Mutating a nanobody against human ELP6

The target was human Elongator complex protein 6 (ELP6), a subunit of a complex that modifies transfer RNA.

Target sequence: MFVELNNLLNTTPDRAEQGKLTLLCDAKTDGSFLVHHFLSFYLKANCKVCFVALIQSFSHYSIVGQKLGVSLTMARERGQLVFLEGLKSAVDVVFQAQKEPHPLQFLREANAGNLKPLFEFVREALKPVDSGEARWTYPVLLVDDLSVLLSLGMGAVAVLDFIHYCRATVCWELKGNMVVLVHDSGDAEDEENDILLNGLSHQSHLILRAEGLATGFCRDVHGQLRILWRRPSQPAVHRDQSFTYQYKIQDKSVSFFAKGMSPAVL

Starting nanobody: QVQLVESGGGLVQAGGSLRLSCAASGFTFSRYVMAWFRRAPGKEREFVAAISRSGGYTFYTDSVEGRFTISRDHAKNTVSLQMNSLRPEDTAVYYCAADRSGFYMTSPSEYDYWGQGTRVTVSA

In silico complex, binder last:
């Protein structure tokens, strides 16, 4: 996890709020460093983690996790991490002669648009263990990323239904957390992307948006991060606040440079 | 120049209904997400409802879902809020808002354009 990001969010693994959906978004840049942050954060918080990786391999996350001070291999072996690898499973799901039920069966043309098996996988992975053992602090679902589902021909409504069922189970029933990544296409004609982003924003407690620089780039600044709290629990004098920082991604850290607080729109 | 003009506010008894309307001009209406926000006395502005650019999808805060309906009319450049089963806690100034991106639809700080507001009072 990135210590500087924890400082901006005023949180640590021991103090994280529960029952919340965090939306990660990127526009004209790669926001995946935010996924790596929350994965390591919740593993260090001793949470049970279900990670739905639709693009990148286990090795990819494991290499980055090691730089951030976590072993994904050990977390998986001890039952803390349930990892669903979309790319590795795609060949098996699409080309297997036996058509067994599978969480990723929406990859088959006949099952496109049906995310119920994926939801059932998440529910089973995060269900409470036998009574008498509170081994994990709380359950967490991470999804990297939901835009892949749109690219595969899912409707935004089907994706939002999937997230709604996950949120009802993980956040409301189990008092856990969710973190999802969505790419902003930036195309006003992309209605499905708009519907998905708007729907997730409505459901989110915290929104982190990584953006490319508007006027070109500097070798020492890789983008800007907007932090939006939909429910600030502290001073209630003013409306919702957004904070904007420039950032530089380094080997084991991310540096943030204050750009100032954006004024609320009146 | 951009204008959003709300109308339809007033005094109503609990359990009653009101319909708010917002007339938009000065921008390409169909390219904007439209929303309603409200500010109760002594409170911050809070999200009420939003509607996608096409009108194909709607979003509501939990406390109004099932009671309020947002709609838009591209021919008239209007967005409306039908408010049914009104409660005293719905008492607020209601604002129409427009945003090109629509990404942070529930955050007032991310909306480009705002109306002046229309007052809704729900008596017990």
């Amino acid at each position: 996890m990135f210590v500087e990001l924890n400082n901006l969010l005023n949180t640590t693994p021991d103090r994280a709020e529960q029952g919340k959906l965090t939306l990660l978004c990127d526009a004209k840049t790669d926001g995946s460093f935010l996924v790596h942050h929350f994965l390591s954060f919740y593993l260090k918080a001793n949470c049970k983690v279900c990670f739905v990786a639709l693009i990148q391999s286990f090795s990819h996350y494991s290499i980055v996790g090691q730089k951030l001070g976590v072993s994904l291999t050990m977390a998986r072996e001890r039952g803390q991490l349930v990892f669903l690898e979309g790319l590795k499973s795609a060949v098996d799901v699409v080309f297997q002669a036996q058509k067994e039920p599978h969480p990723l069966q929406f990859l088959r043309e006949a099952n496109a648009g049906n995310l119920k098996p994926l939801f059932e996988f998440v529910r089973e992975a995060l269900k409470p263990v036998d009574s008498g053992e509170a081994r994990w602090t709380y359950p967490v679902l991470l999804v990297d990323d939901l835009s892949v589902l749109l690219s595969l021909g899912m409707g935004a409504v089907a994706v939002l239904d999937f997230i709604h069922y996950c949120r009802a189970t993980v956040c409301w029933e189990l008092k856990g957390n969710m973190v999802v990544l969505v790419h902003d296409s930036g195309d006003a004609e992309d209605e499905e992307n708009d519907i998905l982003l708007n729907g997730l924003s409505h459901q989110s407690h915290l929104i982190l948006r990584a953006e490319g620089l508007a006027t070109g780039f500097c070798r020492d600044v890789h983008g800007q991060l907007r932090i939006l709290w939909r429910r600030p629990s502290q001073p209630a004098v003013h409306r919702d606040q957004s904070f904007t920082y420039q950032y530089k991604i380094q080997d084991k850290s991310v540096s943030f440079f204050a750009k100032g607080m954006s004024p609320a729109v009146l | 120049q951009v204008q959003l003009v709300e109308s339809g506010g007033g005094l109503v008894q609990a359990g009653g209904s009101l319909r708010l309307s917002c007339a938009a001009s000065g921008f390409t209406f169909s390219r904007y997400v439209m929303a309603w926000f409200r500010r109760a006395p002594g409170k911050e502005r809070e999200f009420v409802a939003a509607i996608s650019r096409s009108g194909g999808y709607t979003f509501y805060t939990d406390s109004v879902e099932g009671r309020f309906t947002i709609s838009r009319d591209h021919a008239k450049n209007t967005v409306s809020l039908q408010m049914n089963s009104l409660r005293p806690e719905d008492t607020a100034v209601y604002y129409c808002a427009a945003d090109r991106s629509g990404f942070y639809m529930t955050s007032p700080s991310e909306y480009d354009y705002w109306g002046q507001g229309t007052r809704v009072t729900v008596s017990a």

The site on ELP6 spanned a helical stretch from Glu191 to His202, neighbouring strands, and loops including His238 to Asp240. Numbering is sequential along each chain, and CDR1 to CDR3 are the nanobody's binding loops. All structures and binding effects here were computed, not measured. Each trial mutated the template, the best design so far.

Trial 1 made Gly102→Leu, Tyr104→Leu and Thr106→Trp in CDR3 of the starting nanobody, which had no reliable pose from which to read contacts. Predicted affinity stayed equally poor. The mutant could not be placed confidently either, and was set aside.

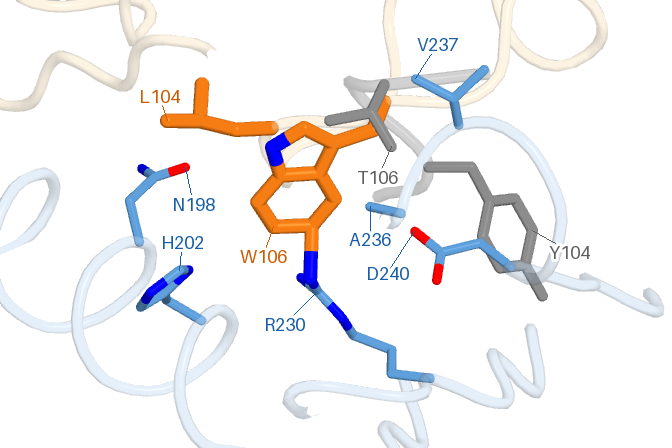
Thr106→Trp and Tyr104→Leu near target Asn198, His202 and Arg230, with the template overlaid on the new pose (old side chains gray, new orange, target blue). Each close-up shows one of several predicted models, with close polar atoms joined by dashes; the text counts only contacts that most of the models share.

Trial 2 combined Ser30→Arg and Arg31→Asn in CDR1 with Phe103→Tyr in CDR3, all without known contacts. The result was predicted to be as poor a binder as the template. Its position remained uncertain, and the template stood.

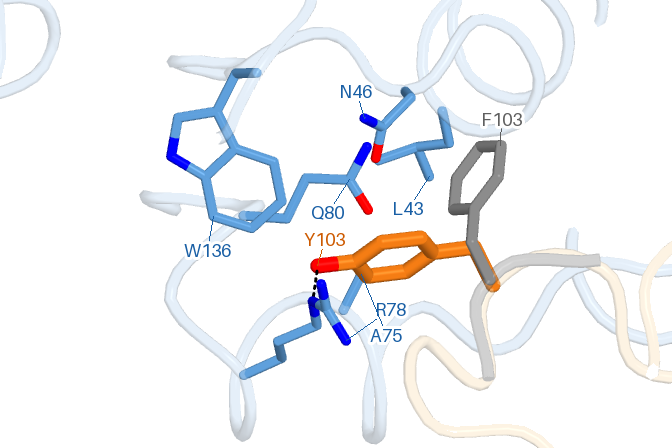
Phe103→Tyr near target Leu43, Arg78 and Trp136, with the template overlaid on the new pose.

Trial 3 paired Ser101→Lys with Phe103→Ile in CDR3, again without known partners. The modelled binder showed no change in affinity. No dependable pose emerged, and neither mutation was kept.

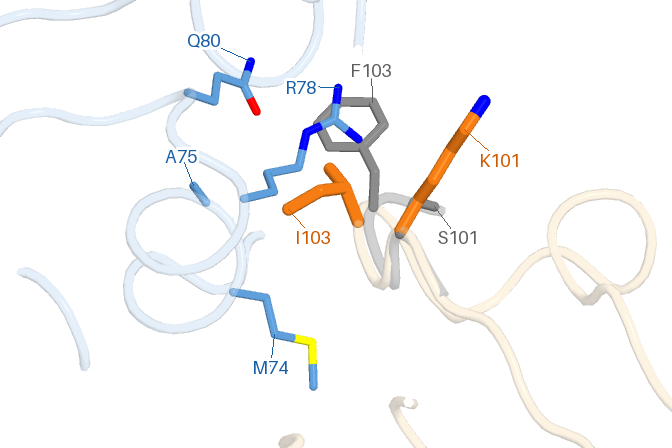
Ser101→Lys and Phe103→Ile near target Met74 and Arg78, with the template overlaid on the new pose.

Trial 4 introduced Ser30→Arg, Phe103→Tyr and, in CDR2, Ala50→Val into the still unplaced nanobody. Predicted binding was sharply up, and this became the template. Tyr103 nestled against target Cys25, Asn198, Ser201, Ile207, Arg209 and Leu228, a mixed surface that plausibly suited a ring with a polar tip. Arg30 grazed target Ala188, and Val50 had no steady partner. No mutation earned sole credit: trial 2 shared two of them, so Val50 may have helped indirectly, or Asn31 may have interfered there.

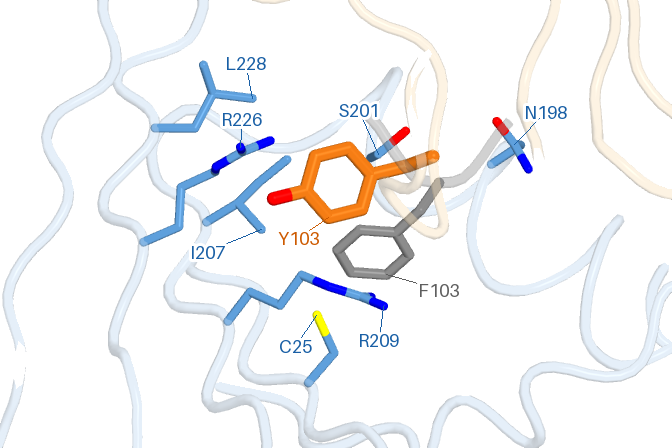
Phe103→Tyr among target Ser201, Ile207, Arg209 and Leu228.

Trial 5 made Ser109→Asp in CDR3, where serine had no lasting target contact. The computed interaction was essentially preserved. Aspartate found no partner either, which probably explained the tie, and was not adopted.

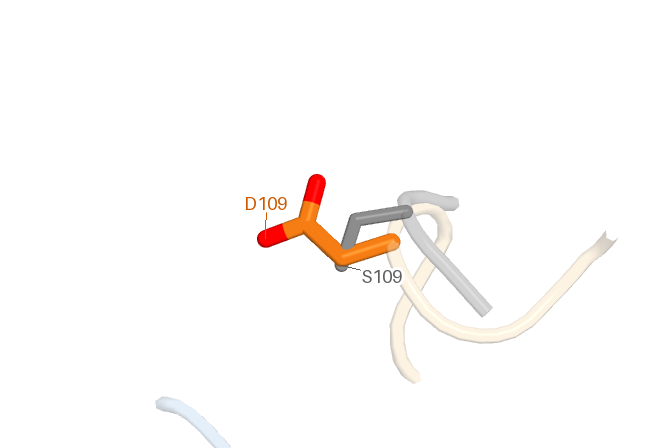
Ser109→Asp, with no target residue close enough to draw.

Trial 6 tested Glu110→Asp in CDR3, where glutamate rested against and hydrogen-bonded to target Ser242. Predicted affinity was roughly retained. The shorter aspartate lost the packing but kept the bond, which perhaps sufficed, while Arg30 gained a salt bridge to target Asp187. The template kept glutamate.

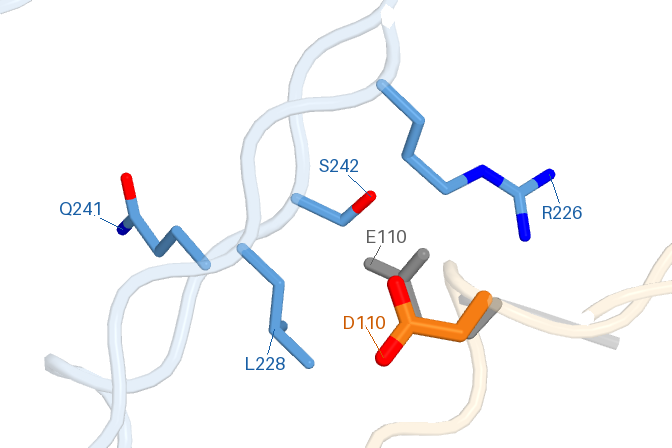
Glu110→Asp beside target Arg226 and Ser242.

Trial 7 placed Thr61→Glu in the framework, at a position without steady target contact. The mutant was modelled as a roughly equivalent binder and was not kept. Contacts shifted elsewhere, but glutamate also left the target untouched, so its charge presumably mattered little.

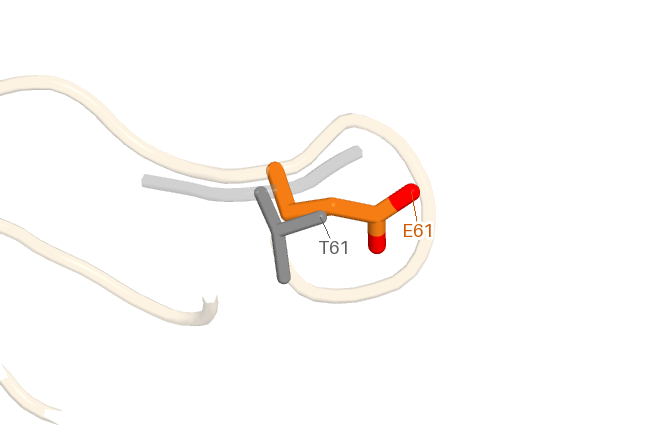
Thr61→Glu, with no target residue close enough to draw.

Trial 8 made Arg53→Asn in CDR2. The arginine formed salt bridges with target Asp184 and Asp194 and touched Ala188, though it lay near the target's positive Arg209. The mutant showed a large loss of predicted affinity and was discarded. It had no reliable pose, suggesting that pairing with two acids, beyond a short neutral amide, outweighed any repulsion.

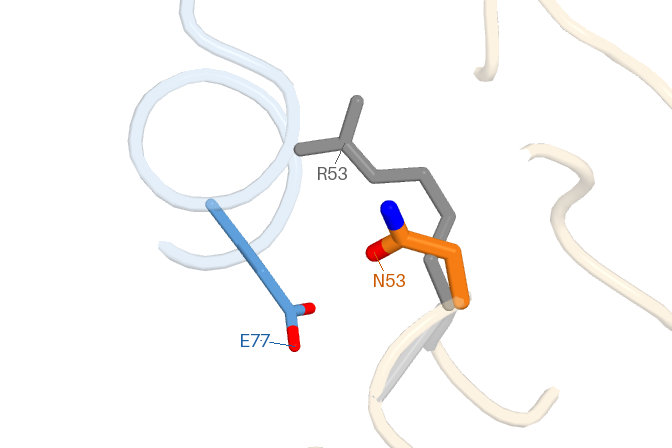
Arg53→Asn near target Glu77, with the template overlaid on the new pose.

Trial 9 joined Phe59→His in CDR2 with Ser109→Glu. The phenylalanine leaned on target His202, while the serine had no partner. Predicted binding was slightly up, and both mutations entered the template. His59 only brushed His202, but Glu109 formed a salt bridge with target Arg239, which binder Arg45 and Pro108 now also contacted. Glutamate may have reached where aspartate had not, although its contribution was not isolated.

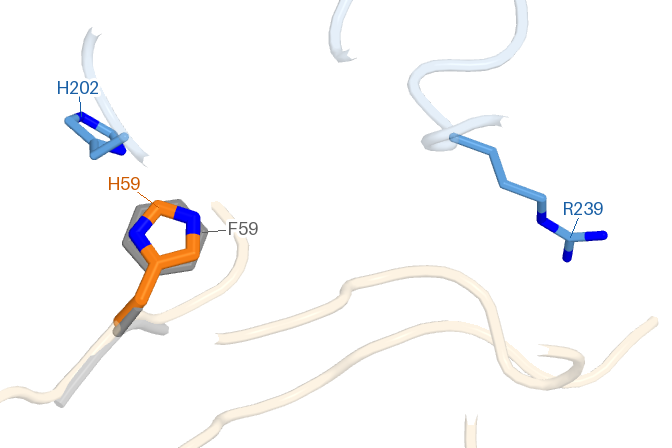
Phe59→His, shown with target His202 and Arg239.

Trial 10 combined Ser54→His in CDR2 with Tyr103→Trp. The serine touched target Glu191 and hydrogen-bonded to Asp194 through both side chain and backbone, while the tyrosine occupied the patch around target Leu197, Ile207 and Leu228. The modelled interaction was severely undermined, and the pair was dropped. No trustworthy pose remained. Either larger ring could have crowded a close fit.

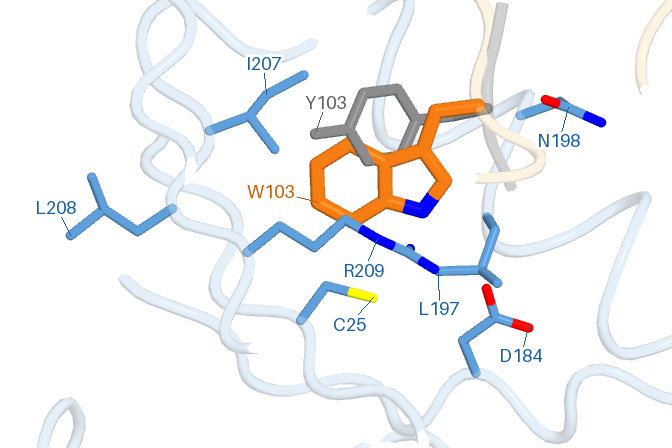
Tyr103→Trp among target Cys25, Leu197, Ile207 and Arg209.

Trial 11 made Tyr57→Gln in CDR2 with Arg100→Glu and Tyr104→Lys in CDR3. Tyr57 lay against target Asn198 and Gly199, and Arg100 had no steady partner. Tyr104 packed against target His202 and Arg230, hydrogen-bonding to His202 and, through its backbone, to Asn198 and Arg230. Predicted affinity diminished greatly, so the template stood. The mutant could not be placed reliably, perhaps because flexible polar chains replaced two packed rings, though the charge reversal could also have contributed.

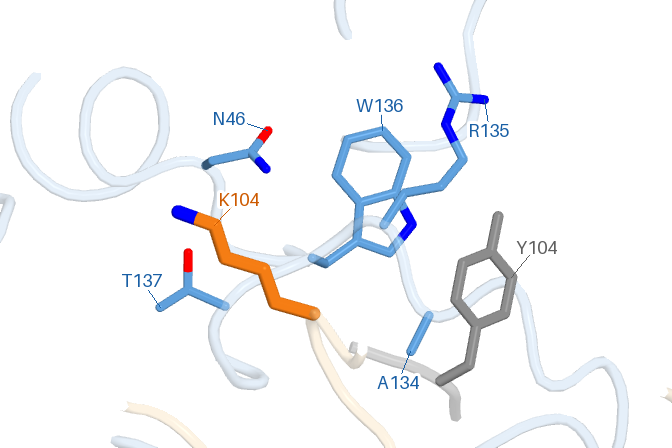
Tyr104→Lys near target Arg135 and Trp136, with the template overlaid on the new pose.

Trial 12 brought together the reversion Val50→Ala, Arg100→Tyr and Glu109→Asp. Of the old residues, only Glu109 had a steady partner, target Arg239. The mutations made a slightly better predicted binder, which became the template. Ala50 and Asp109 made no lasting contact, and Tyr100 merely skimmed target Lys28. With the salt bridge gone and other contacts lost elsewhere, the interface did not explain the gain.

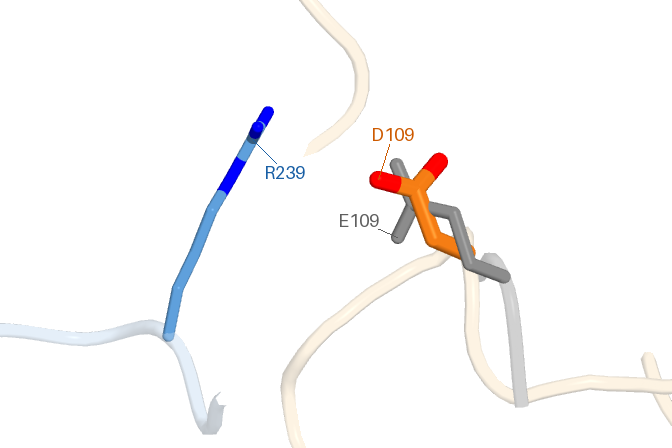
Glu109→Asp beside target Arg239.

Trial 13 paired Thr106→Arg with Glu110→Thr. Thr106 hydrogen-bonded to target Asp240 and the backbone of His238, while Glu110 held target Ser242 and by now formed a salt bridge with Arg226. The binder showed a steep loss of computed affinity and was rejected. Its pose became uncertain. A bulky arginine may have disrupted the threonine's bonds, or losing the acid may have freed the loop.

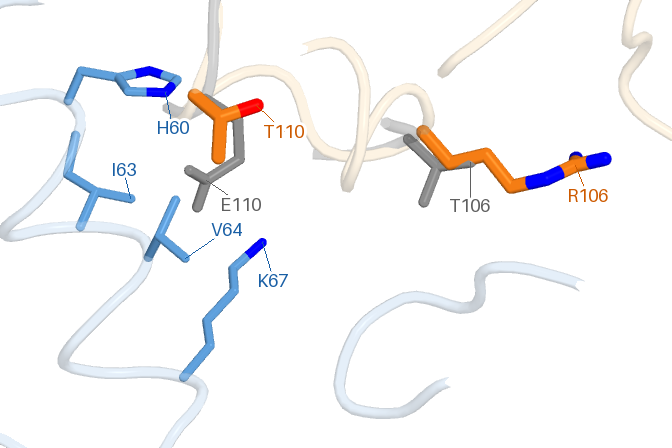
Thr106→Arg and Glu110→Thr near target His60, Ile63 and Lys67, with the template overlaid on the new pose.

Trial 14 made Ser107→Val in CDR3, where serine sat against target Arg239. Predicted binding was far down, and serine stayed. No convincing pose survived, suggesting that a branched, nonpolar side chain suited neither the polar surroundings nor the loop's shape.

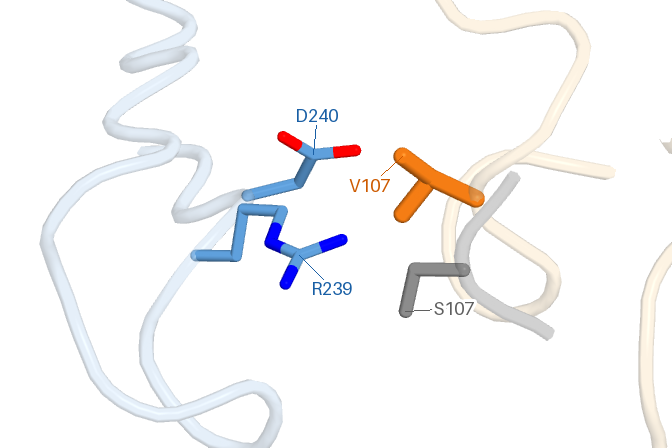
Ser107→Val beside target Arg239 and Asp240.

The best design came from trial 12 and differed from the start by Ser30→Arg, Phe59→His, Arg100→Tyr, Phe103→Tyr and Ser109→Asp. It was predicted to bind far better than the start, with moderate confidence in its interface.

Final nanobody: QVQLVESGGGLVQAGGSLRLSCAASGFTFRRYVMAWFRRAPGKEREFVAAISRSGGYTHYTDSVEGRFTISRDHAKNTVSLQMNSLRPEDTAVYYCAADYSGYYMTSPDEYDYWGQGTRVTVSA

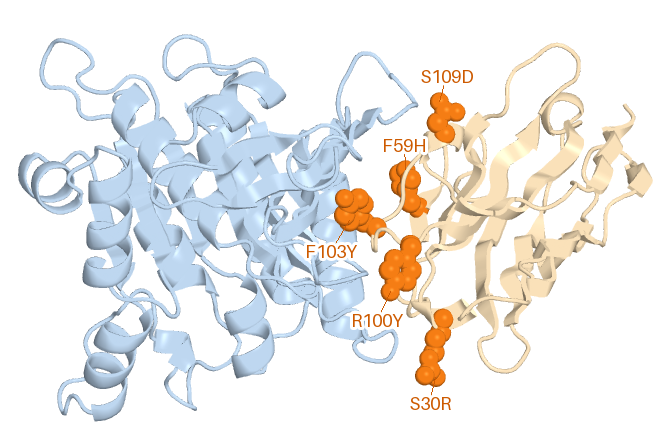
The final complex, with ELP6 pale blue, the nanobody pale orange and side chains differing from the start as orange spheres.

The predictions favored an interface carried by CDR2 and CDR3. In CDR2, that meant a long positive Arg53 for target Asp184 and Asp194, a small hydrogen-bonding Ser54, and an aromatic Tyr57 against the helix. In CDR3, it meant Tyr103 on the patch around target Ile207 and Leu228, Tyr104 against target His202 and Arg230, small polar Thr106 and Ser107 along the target's His238 to Asp240 loop, and an acid at 110 near target Ser242. Binder positions 50, 61 and 109 tolerated the alternatives tried.

The predictions argued most directly against Arg53→Asn and Ser107→Val, each tested alone. Combined mutations also cautioned against enlarging binder positions 54, 103 or 106, removing the rings at 57 and 104, or giving up the acid at 110.